# Reading a nanobody's interface with a GCN5-related N-acetyltransferase

The starting design is a 121-residue nanobody that rests its three CDR loops and part of its framework against a GCN5-related N-acetyltransferase from Thermanaerovibrio acidaminovorans. All structures and binding changes here are computed predictions, not observations.

Target sequence: MLSVKFKLLSPDDVGPDYVAWMNDPDVTRYLECRFRSYTEEDLRGFVRAMVDSGNNFLFGIYDGEKHVGNIKIGNVDWKHRYGDLGLVIGLKEYWGRGVATKAIDYCCSYAKCELGLRKLFAGIYDGNVGSLRAFLKCGFSKAGVLKEHRICGGTYVDELIVERLL

Starting binder: QVQLVESGGGSVQAGGSLRLSCAASGYTGEMVTTAWFRQAPGKGDERVAVILMRSGYTNYADSVKGRFTISQDNAKNTVYLQMNSLKPEDTALYYCASVFQGSDGKQPLNWGQGTQVTVSS

The predicted pose of the binder on its target:
């Protein structure tokens, strides 16, 4: 039985696994971060910016002490009370084991119960069927399609928008 | 049913301090989050501060960091905004908004009418 825990990251939580999977093109294929490489210092700076923003809540996903991925409730609007979700499962041995579903469920609960948000949404590159299935299992529904919105694999692909009222 | 009332506004000279209160009355569930906003003449709304009631997490707009402090008194269903080292640029209508956890599972958002803060040269 896979049991993962969630923790709001601090800059001190940036370790070699996090650096490695943010620079692995297989991991970042469907992520906007794939267009650059990252040092440990870059990622510490990113995490510090998230902590300081007041609009982004970046969680590490852990199996015991192993940092397996991140999920972020991002771009929170405190007036309209919504945010978006983005995640990465950085360790490939954890793919296809329900980690994404557990992380999305955790963030939906956190967004409602801790942040008082009424809605979350996410953009999913067309072709990222695993991510889409995870969101659908978590009660998200398709809200729209942004045609040819992202570059992926040398071509333009659609971005699917999913949403959930909490 | 739930009413939010702001108080503590007024006129003060630059460098002075004011403490705003955002008090809930009527039947309420647990407060989940409270944010303070301000609207200055000719400008859009600015989120000044936010507090997550359970964790105690707070965050501030860059324009007020180090000068303003948001805090809570759960026994009184009240959230405060301590404003120190006030500047003429802080002149605005200040209003709060709070999300409550209702017993019916709903999370209503409530707004106050606001309290005026005027900071003179």
């Amino acid at each position: 039985m896979l049991s993962v825990k969630f923790k709001l990251l601090s800059p001190d939580d940036v370790g070699p696994d996090y650096v490695a999977w943010m620079n692995d093109p297989d991991v970042t294929r469907y992520l906007e971060c794939r267009f650059r490489s990252y040092t440990e210092e870059d990622l510490r700076g990113f995490v510090r910016a998230m902590v300081d923003s007041g609009n982004n809540f970046l969680f590490g996903i852990y199996d015991g002490e192993k940092h397996v991925g991140n999920i972020k409730i991002g771009n929170v609007d405190w007036k309209h009370r919504y945010g978006d979700l983005g995640l990465v499962i950085g360790l490939k041995e954890y793919w296809g084991r329900g980690v994404a579903t557990k992380a999305i469920d955790y963030c939906c609960s956190y967004a409602k119960c801790e942040l008082g948000l009424r809605k979350l949404f996410a953009g999913i590159y067309d072709g990222n069927v695993g991510s889409l299935r995870a969101f659908l299992k978590c009660g998200f529904s398709k809200a729209g399609v942004l045609k040819e919105h992202r570059i992926c694999g040398g071509t333009y692909v659609d971005e699917l928008i999913v949403e959930r009222l909490l | 049913q739930v009413q939010l009332v702001e108080s503590g506004g007024g006129s003060v000279q630059a460098g002075g301090s004011l403490r705003l209160s955002c008090a809930a009355s009527g039947y309420t569930g647990e407060m989940v989050t409270t944010a303070w906003f301000r609207q200055a003449p000719g400008k859009g709304d600015e989120r000044v501060a936010v507090i997550l009631m359970r964790s105690g997490y707070t965050n501030y707009a860059d324009s007020v960091k180090g000068r303003f402090t948001i805090s809570q008194d759960n026994a009184k269903n009240t959230v405060y905004l301590q404003m120190n080292s006030l500047k003429p640029e802080d002149t605005a209508l200040y209003y709060c908004a709070s999300v409550f956890q209702g017993s019916d599972g709903k999370q209503p958002l409530n707004w106050g009418q606001g309290t005026q803060v005027t900071v003179s040269s």

Numbering runs sequentially along each chain, without an antibody scheme. The binder's Phe37, Arg47, Val50 and Leu52 gather around target Trp78, while its Phe37, Asp45 and Trp111 meet target Lys79. Its Thr33, Val99 and Leu109 touch target Arg81. Each variant is built on, and compared with, the incumbent, meaning the best design so far.

## The loops around target Trp78 and Arg81

T33V/Q107L/L109D changes CDR1 and CDR3. Beforehand, the binder's Thr33 hydrogen-bonds to target Arg81 and touches target Leu115, its Gln107 lies against target Lys112 and bonds to that residue's backbone, and its Leu109 rests on target Arg81. Once these edits are made, the predicted interaction is strengthened, and the variant becomes the incumbent.

Val33 now touches target Trp78 and Leu115, and Asp109 forms a salt bridge with target Arg81. Leu107 lies against target Lys112 and Gly116, and backbone hydrogen bonds link binder Leu107 to target Arg81 and binder Gly105 to target Lys112. Better charge pairing and nonpolar packing are plausible causes, but the credit belongs to the set.

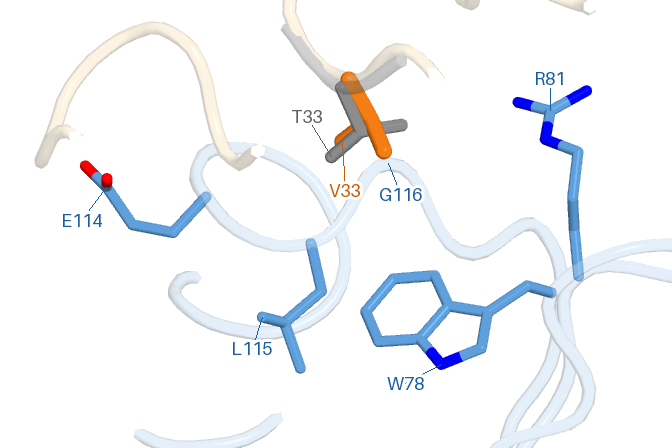
T33V is shown with the old side chain gray, the new one orange, and target residues including Trp78, Arg81 and Leu115 blue. Each close-up shows one of several predicted models, with close polar atoms joined by dashes; the description keeps to bonds found in a majority of the models.

L52Y replaces a CDR2 leucine that, in the incumbent, nestles among target Phe57, Trp78 and Leu115. With it in place, predicted binding falls sharply. The variant cannot be placed reliably on the target, so its contacts are unknown. Tyrosine's rigid ring and polar hydroxyl may fit poorly in this nonpolar space.

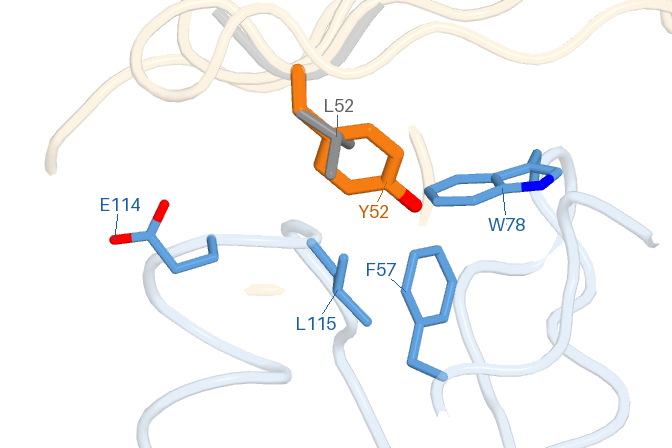
L52Y is overlaid on the earlier pose beside target Phe57, Trp78 and Leu115.

Y57D/V99M/G105V alters the binder tyrosine touching target Phe57, the valine against target Arg81, and the glycine with a backbone hydrogen bond to target Lys112. Compared with the incumbent, it is predicted to reduce affinity greatly. No dependable arrangement emerges. Lost aromatic packing, crowding or reduced loop flexibility could each contribute.

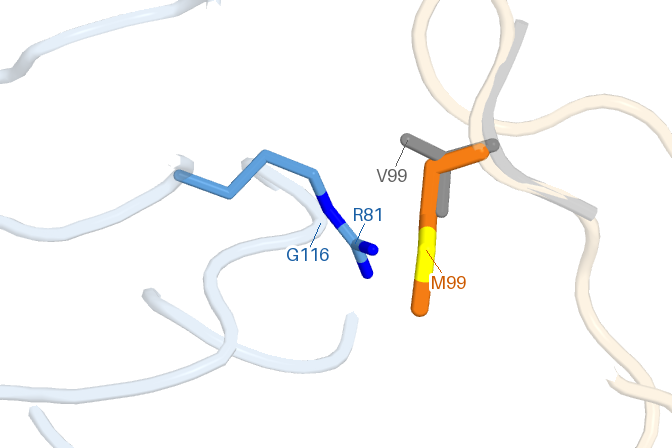
V99M is overlaid on the earlier pose near target Arg81 and Gly116.

V32I enlarges a CDR1 valine that only grazes target Cys113, Glu114 and Gly116. Modelled affinity improves over the incumbent, and the edit is carried forward. Isoleucine brushes the same residues just as lightly, so the contacts do not explain the gain.

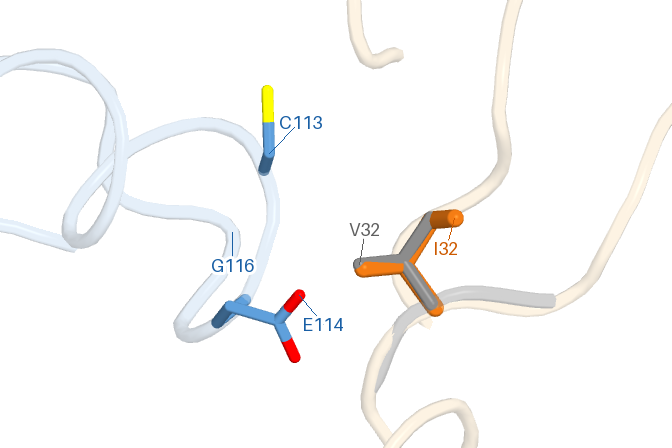
V32I appears beside target Cys113, Glu114 and Gly116.

Y57A/V99W/D109Y removes the binder ring touching target Phe57 and puts aromatics in place of the valine and aspartate on target Arg81. This variant is expected to bind far less tightly than the incumbent.

Trp99 and Tyr109 still touch target Arg81, but the salt bridge is gone, and Ala57 finds no lasting partner. The hydrogen bonds from binder Asn59, Gly105 and Leu107 also vanish, suggesting that the disturbance spreads beyond the edited sites.

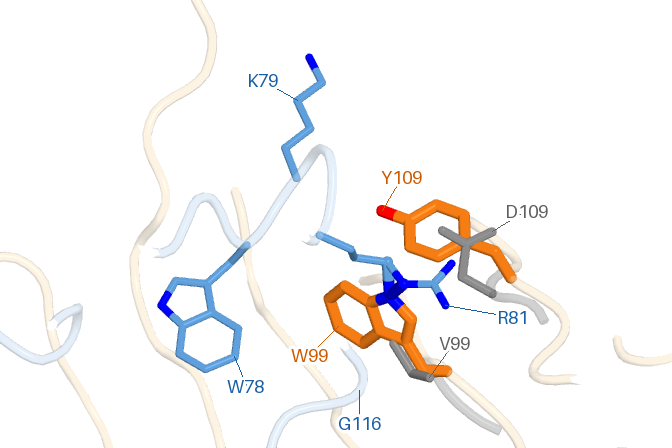
D109Y and V99W appear with target Trp78, Lys79, Arg81 and Gly116.

## CDR2 and its neighbours

N59D changes a binder asparagine that hydrogen-bonds to the backbone of target Asp52 and touches target Gly54. Once the edit is made, the computed interaction is severely undermined.

Asp59 keeps the glycine contact but loses the hydrogen bond. Elsewhere, binder Phe37 leaves target Trp78 and binder Leu107 leaves target Gly116, although binder Leu52 and Arg54 gain packing. Asparagine's amide can donate a hydrogen bond to a backbone carbonyl, whereas a charged aspartate cannot, which probably explains why such similar shapes behave so differently.

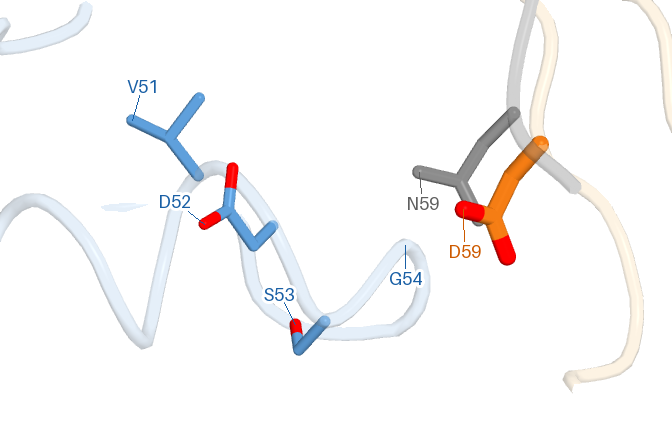
N59D appears beside target Val51, Asp52, Ser53 and Gly54.

M53L/S55R/Y57I edits two CDR2 residues with no persistent target contact, plus the tyrosine on target Phe57. With these in place, predicted binding stays about level, and the incumbent is kept.

Arg55 makes a salt bridge with target Glu114, Ile57 merely skims target Tyr110, and Leu53 remains unengaged. Binder Asn59 switches its hydrogen bond to the backbone of target Gly54, binder Lys65 bonds to that of target Asp52, and binder Leu52 picks up target Phe57. Gains and losses may cancel.

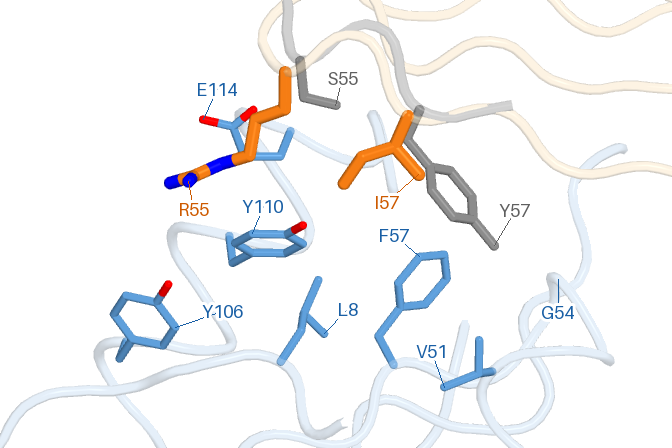
Y57I and S55R appear with target residues including Phe57, Tyr110 and Glu114.

L52Y/V99S/L107Q replaces the binder leucine on target Trp78 and Leu115, the valine on target Arg81, and the leucine on target Lys112 and Gly116. Relative to the incumbent, it is predicted to cut affinity steeply, and its position on the target is uncertain. L52Y was damaging alone and might suffice here, so little can be inferred about its companions.

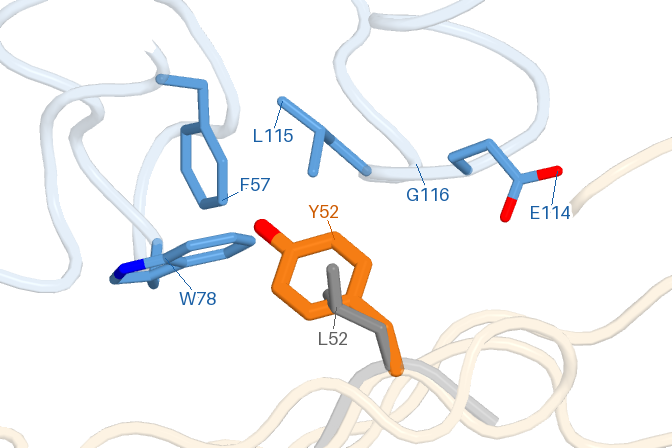
L52Y is superimposed on the earlier pose with target Phe57, Trp78, Leu115 and Gly116.

I32Q/Y57R/D109N changes the binder's light contact near target Glu114, its ring against target Phe57, and its salt bridge to target Arg81. Computed affinity is greatly diminished versus the incumbent. The model settles on no trustworthy pose. Neutralizing binder Asp109 is one plausible cause, though it cannot be separated from the others.

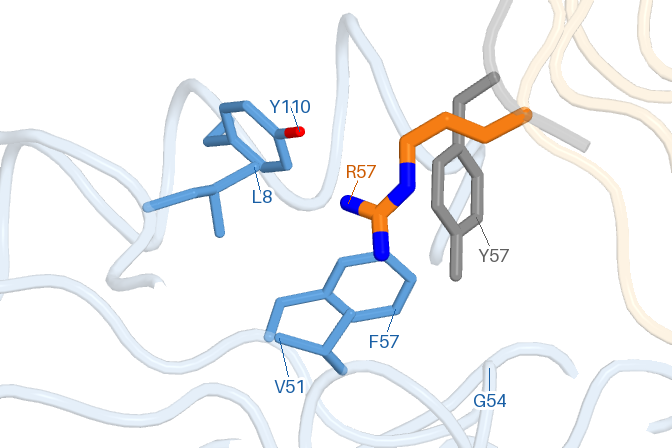
Y57R appears with target residues including Val51, Phe57 and Tyr110.

## CDR3 and the adjoining loops

V99Q changes only the binder valine that rests against target Arg81. The variant is predicted to bind much less tightly than the incumbent. Without a reliable placement the reason remains an inference, but a longer, polar side chain may be hard to accommodate where compact valine sits.

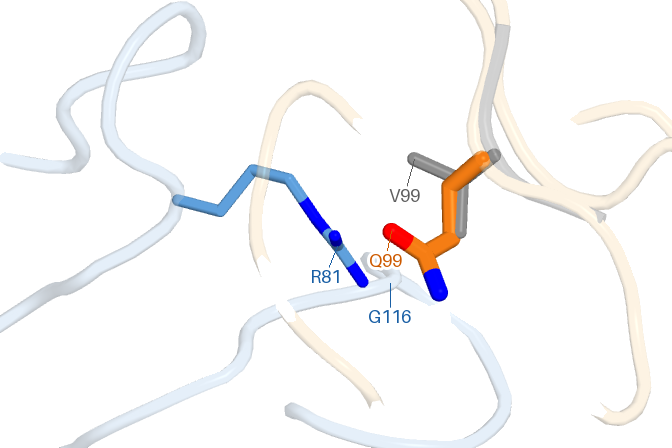
V99Q is overlaid on the earlier pose beside target Arg81 and Gly116.

I32L/V33D/S55F alters the binder's lightly touching Ile32, its unengaged Ser55, and its Val33, which lies on target Trp78 and Leu115. Once these edits are made, the modelled interaction is badly weakened, and no clear pose results. Burying aspartate against nonpolar residues would strip water from its charge, a likely cost, although V33D is not tested alone.

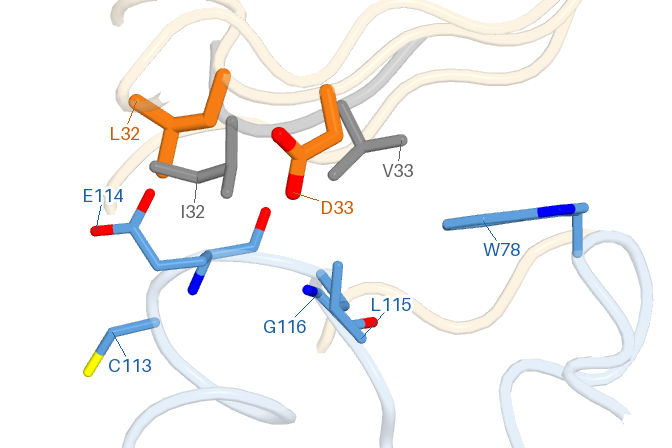
V33D and I32L are overlaid on the earlier pose near target Trp78, Glu114 and Leu115.

Y57I/D104N/P108Y replaces the binder tyrosine on target Phe57, an aspartate without a regular target partner, and a proline that just reaches target Arg81. With this set in place, predicted binding drops steeply. The new contacts cannot be assigned. Since Y57I was tolerated in other company, suspicion leans toward the CDR3 edits, perhaps the loss of proline's restraint on loop shape.

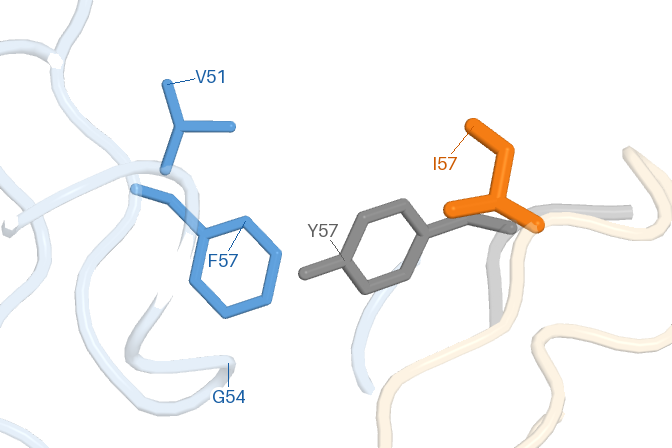
Y57I is overlaid on the earlier pose with target Val51, Gly54 and Phe57.

Y57D/V99T/L107Q puts polar side chains where the binder packs against target Phe57, Arg81, Lys112 and Gly116. Compared with the incumbent, it is predicted to lower affinity by a wide margin.

Thr99 gains a hydrogen bond to target Arg81, and binder Arg54 a salt bridge to target Glu114. However, Asp57 disengages, Gln107 only grazes target Arg81, and binder Gly105 loses its bond to target Lys112. The new polar contacts apparently cannot repay these losses.

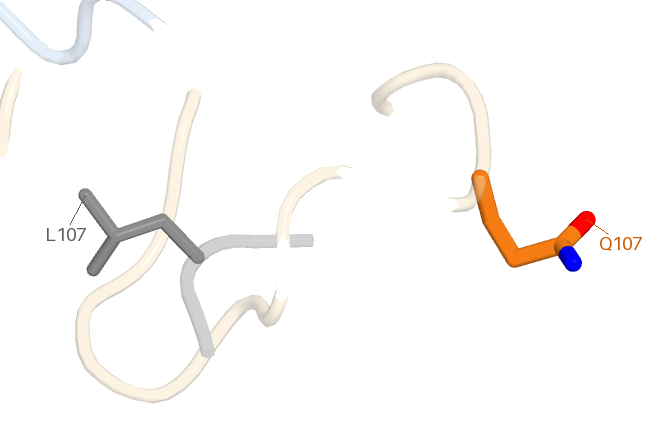
L107Q is shown with the old binder laid onto the new pose and no target residue near enough to draw.

D109V replaces the binder aspartate that both touches target Arg81 and pairs with its charge. Predicted affinity is much diminished versus the incumbent. Val109 still touches the arginine but cannot form the salt bridge. Because the edit comes alone, it is good evidence that charge pairing matters here beyond simple contact.

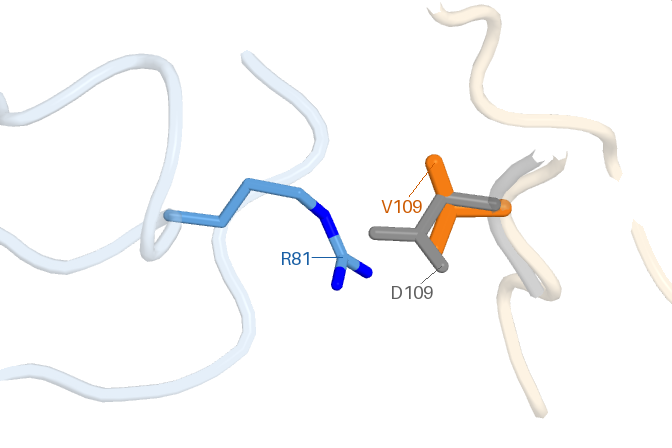
D109V appears beside target Arg81.

V99D/G105Y/P108D changes the binder valine on target Arg81, the glycine bonded to target Lys112, and the proline at the fringe of target Arg81. The variant is expected to bind far more weakly than the incumbent, and it has no credible placement. Extra acids near arginine are evidently not enough, and replacing glycine and proline together may reshape CDR3.

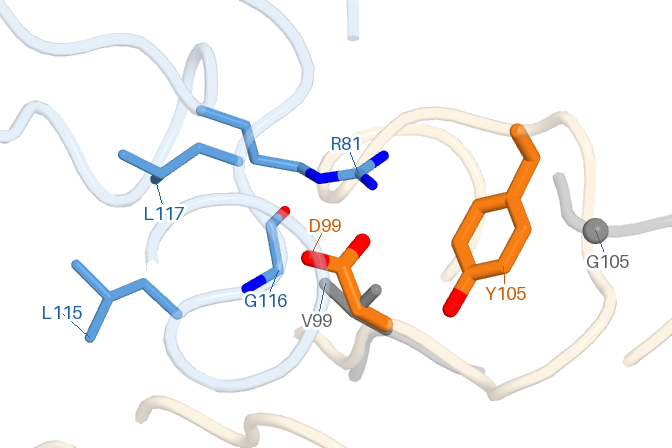
V99D and G105Y are overlaid on the earlier pose with target Arg81, Leu115, Gly116 and Leu117.

L107E replaces the binder leucine that lies on target Lys112 and Gly116 and has a backbone hydrogen bond to target Arg81. Once it is made, the predicted interaction is heavily undermined.

Glu107 holds no stable contact, despite the nearby positive charges. Binder Arg47 also loses a hydrogen bond to target Asn55, while binder Ile32 gains contact with target Glu114. Leucine's nonpolar packing probably helps seat the loop, whereas glutamate may prefer water.

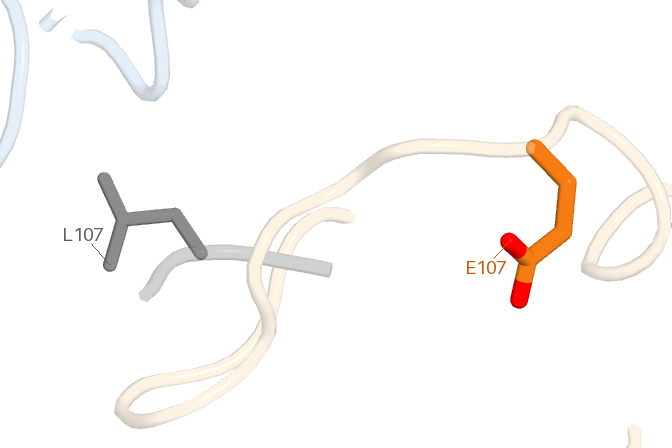
L107E is shown with the old binder laid onto the new pose, without any target residue in drawing range.

## The whole interface

The best design carries V32I/T33V/Q107L/L109D. It is predicted to bind far better than the start, and its interface is modelled with confidence.

Final binder: QVQLVESGGGSVQAGGSLRLSCAASGYTGEMIVTAWFRQAPGKGDERVAVILMRSGYTNYADSVKGRFTISQDNAKNTVYLQMNSLKPEDTALYYCASVFQGSDGKLPDNWGQGTQVTVSS

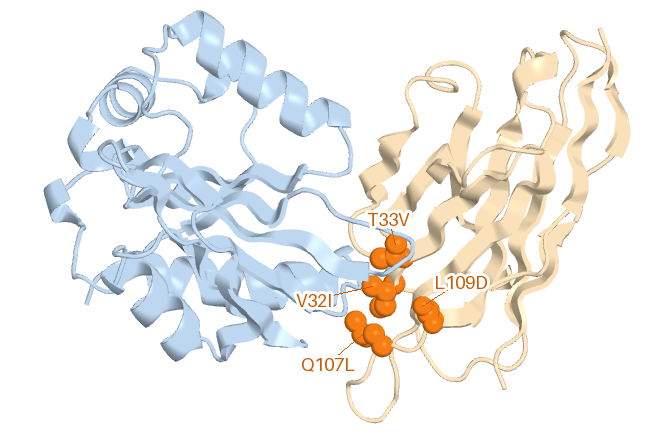
The final complex shows the target pale blue, the binder pale orange, and the side chains changed from the start as orange spheres.

The predictions favor modest nonpolar side chains against target Trp78 and Leu115, supplied by binder Val33 and Leu52. Around target Arg81, they favor compact valine at binder position 99 and an acid at 109, with binder Leu107 seating CDR3 against target Lys112 and Gly116. Binder position 59 appears to need a hydrogen-bond donor for the target backbone, and isoleucine is preferred to valine at 32 for reasons that remain unclear. The framework contacts with target Trp78 and Lys79 persist, but no edit tests them.

On the binder, single edits argue against tyrosine at 52, acids at 59 or 107, glutamine at 99, and giving up the charge at 109. Combined edits suggest, less firmly, keeping charge away from position 33 and preserving Gly105 and Pro108. Overall, the predictions favor adding polar contacts only where the existing packing and backbone hydrogen bonds survive.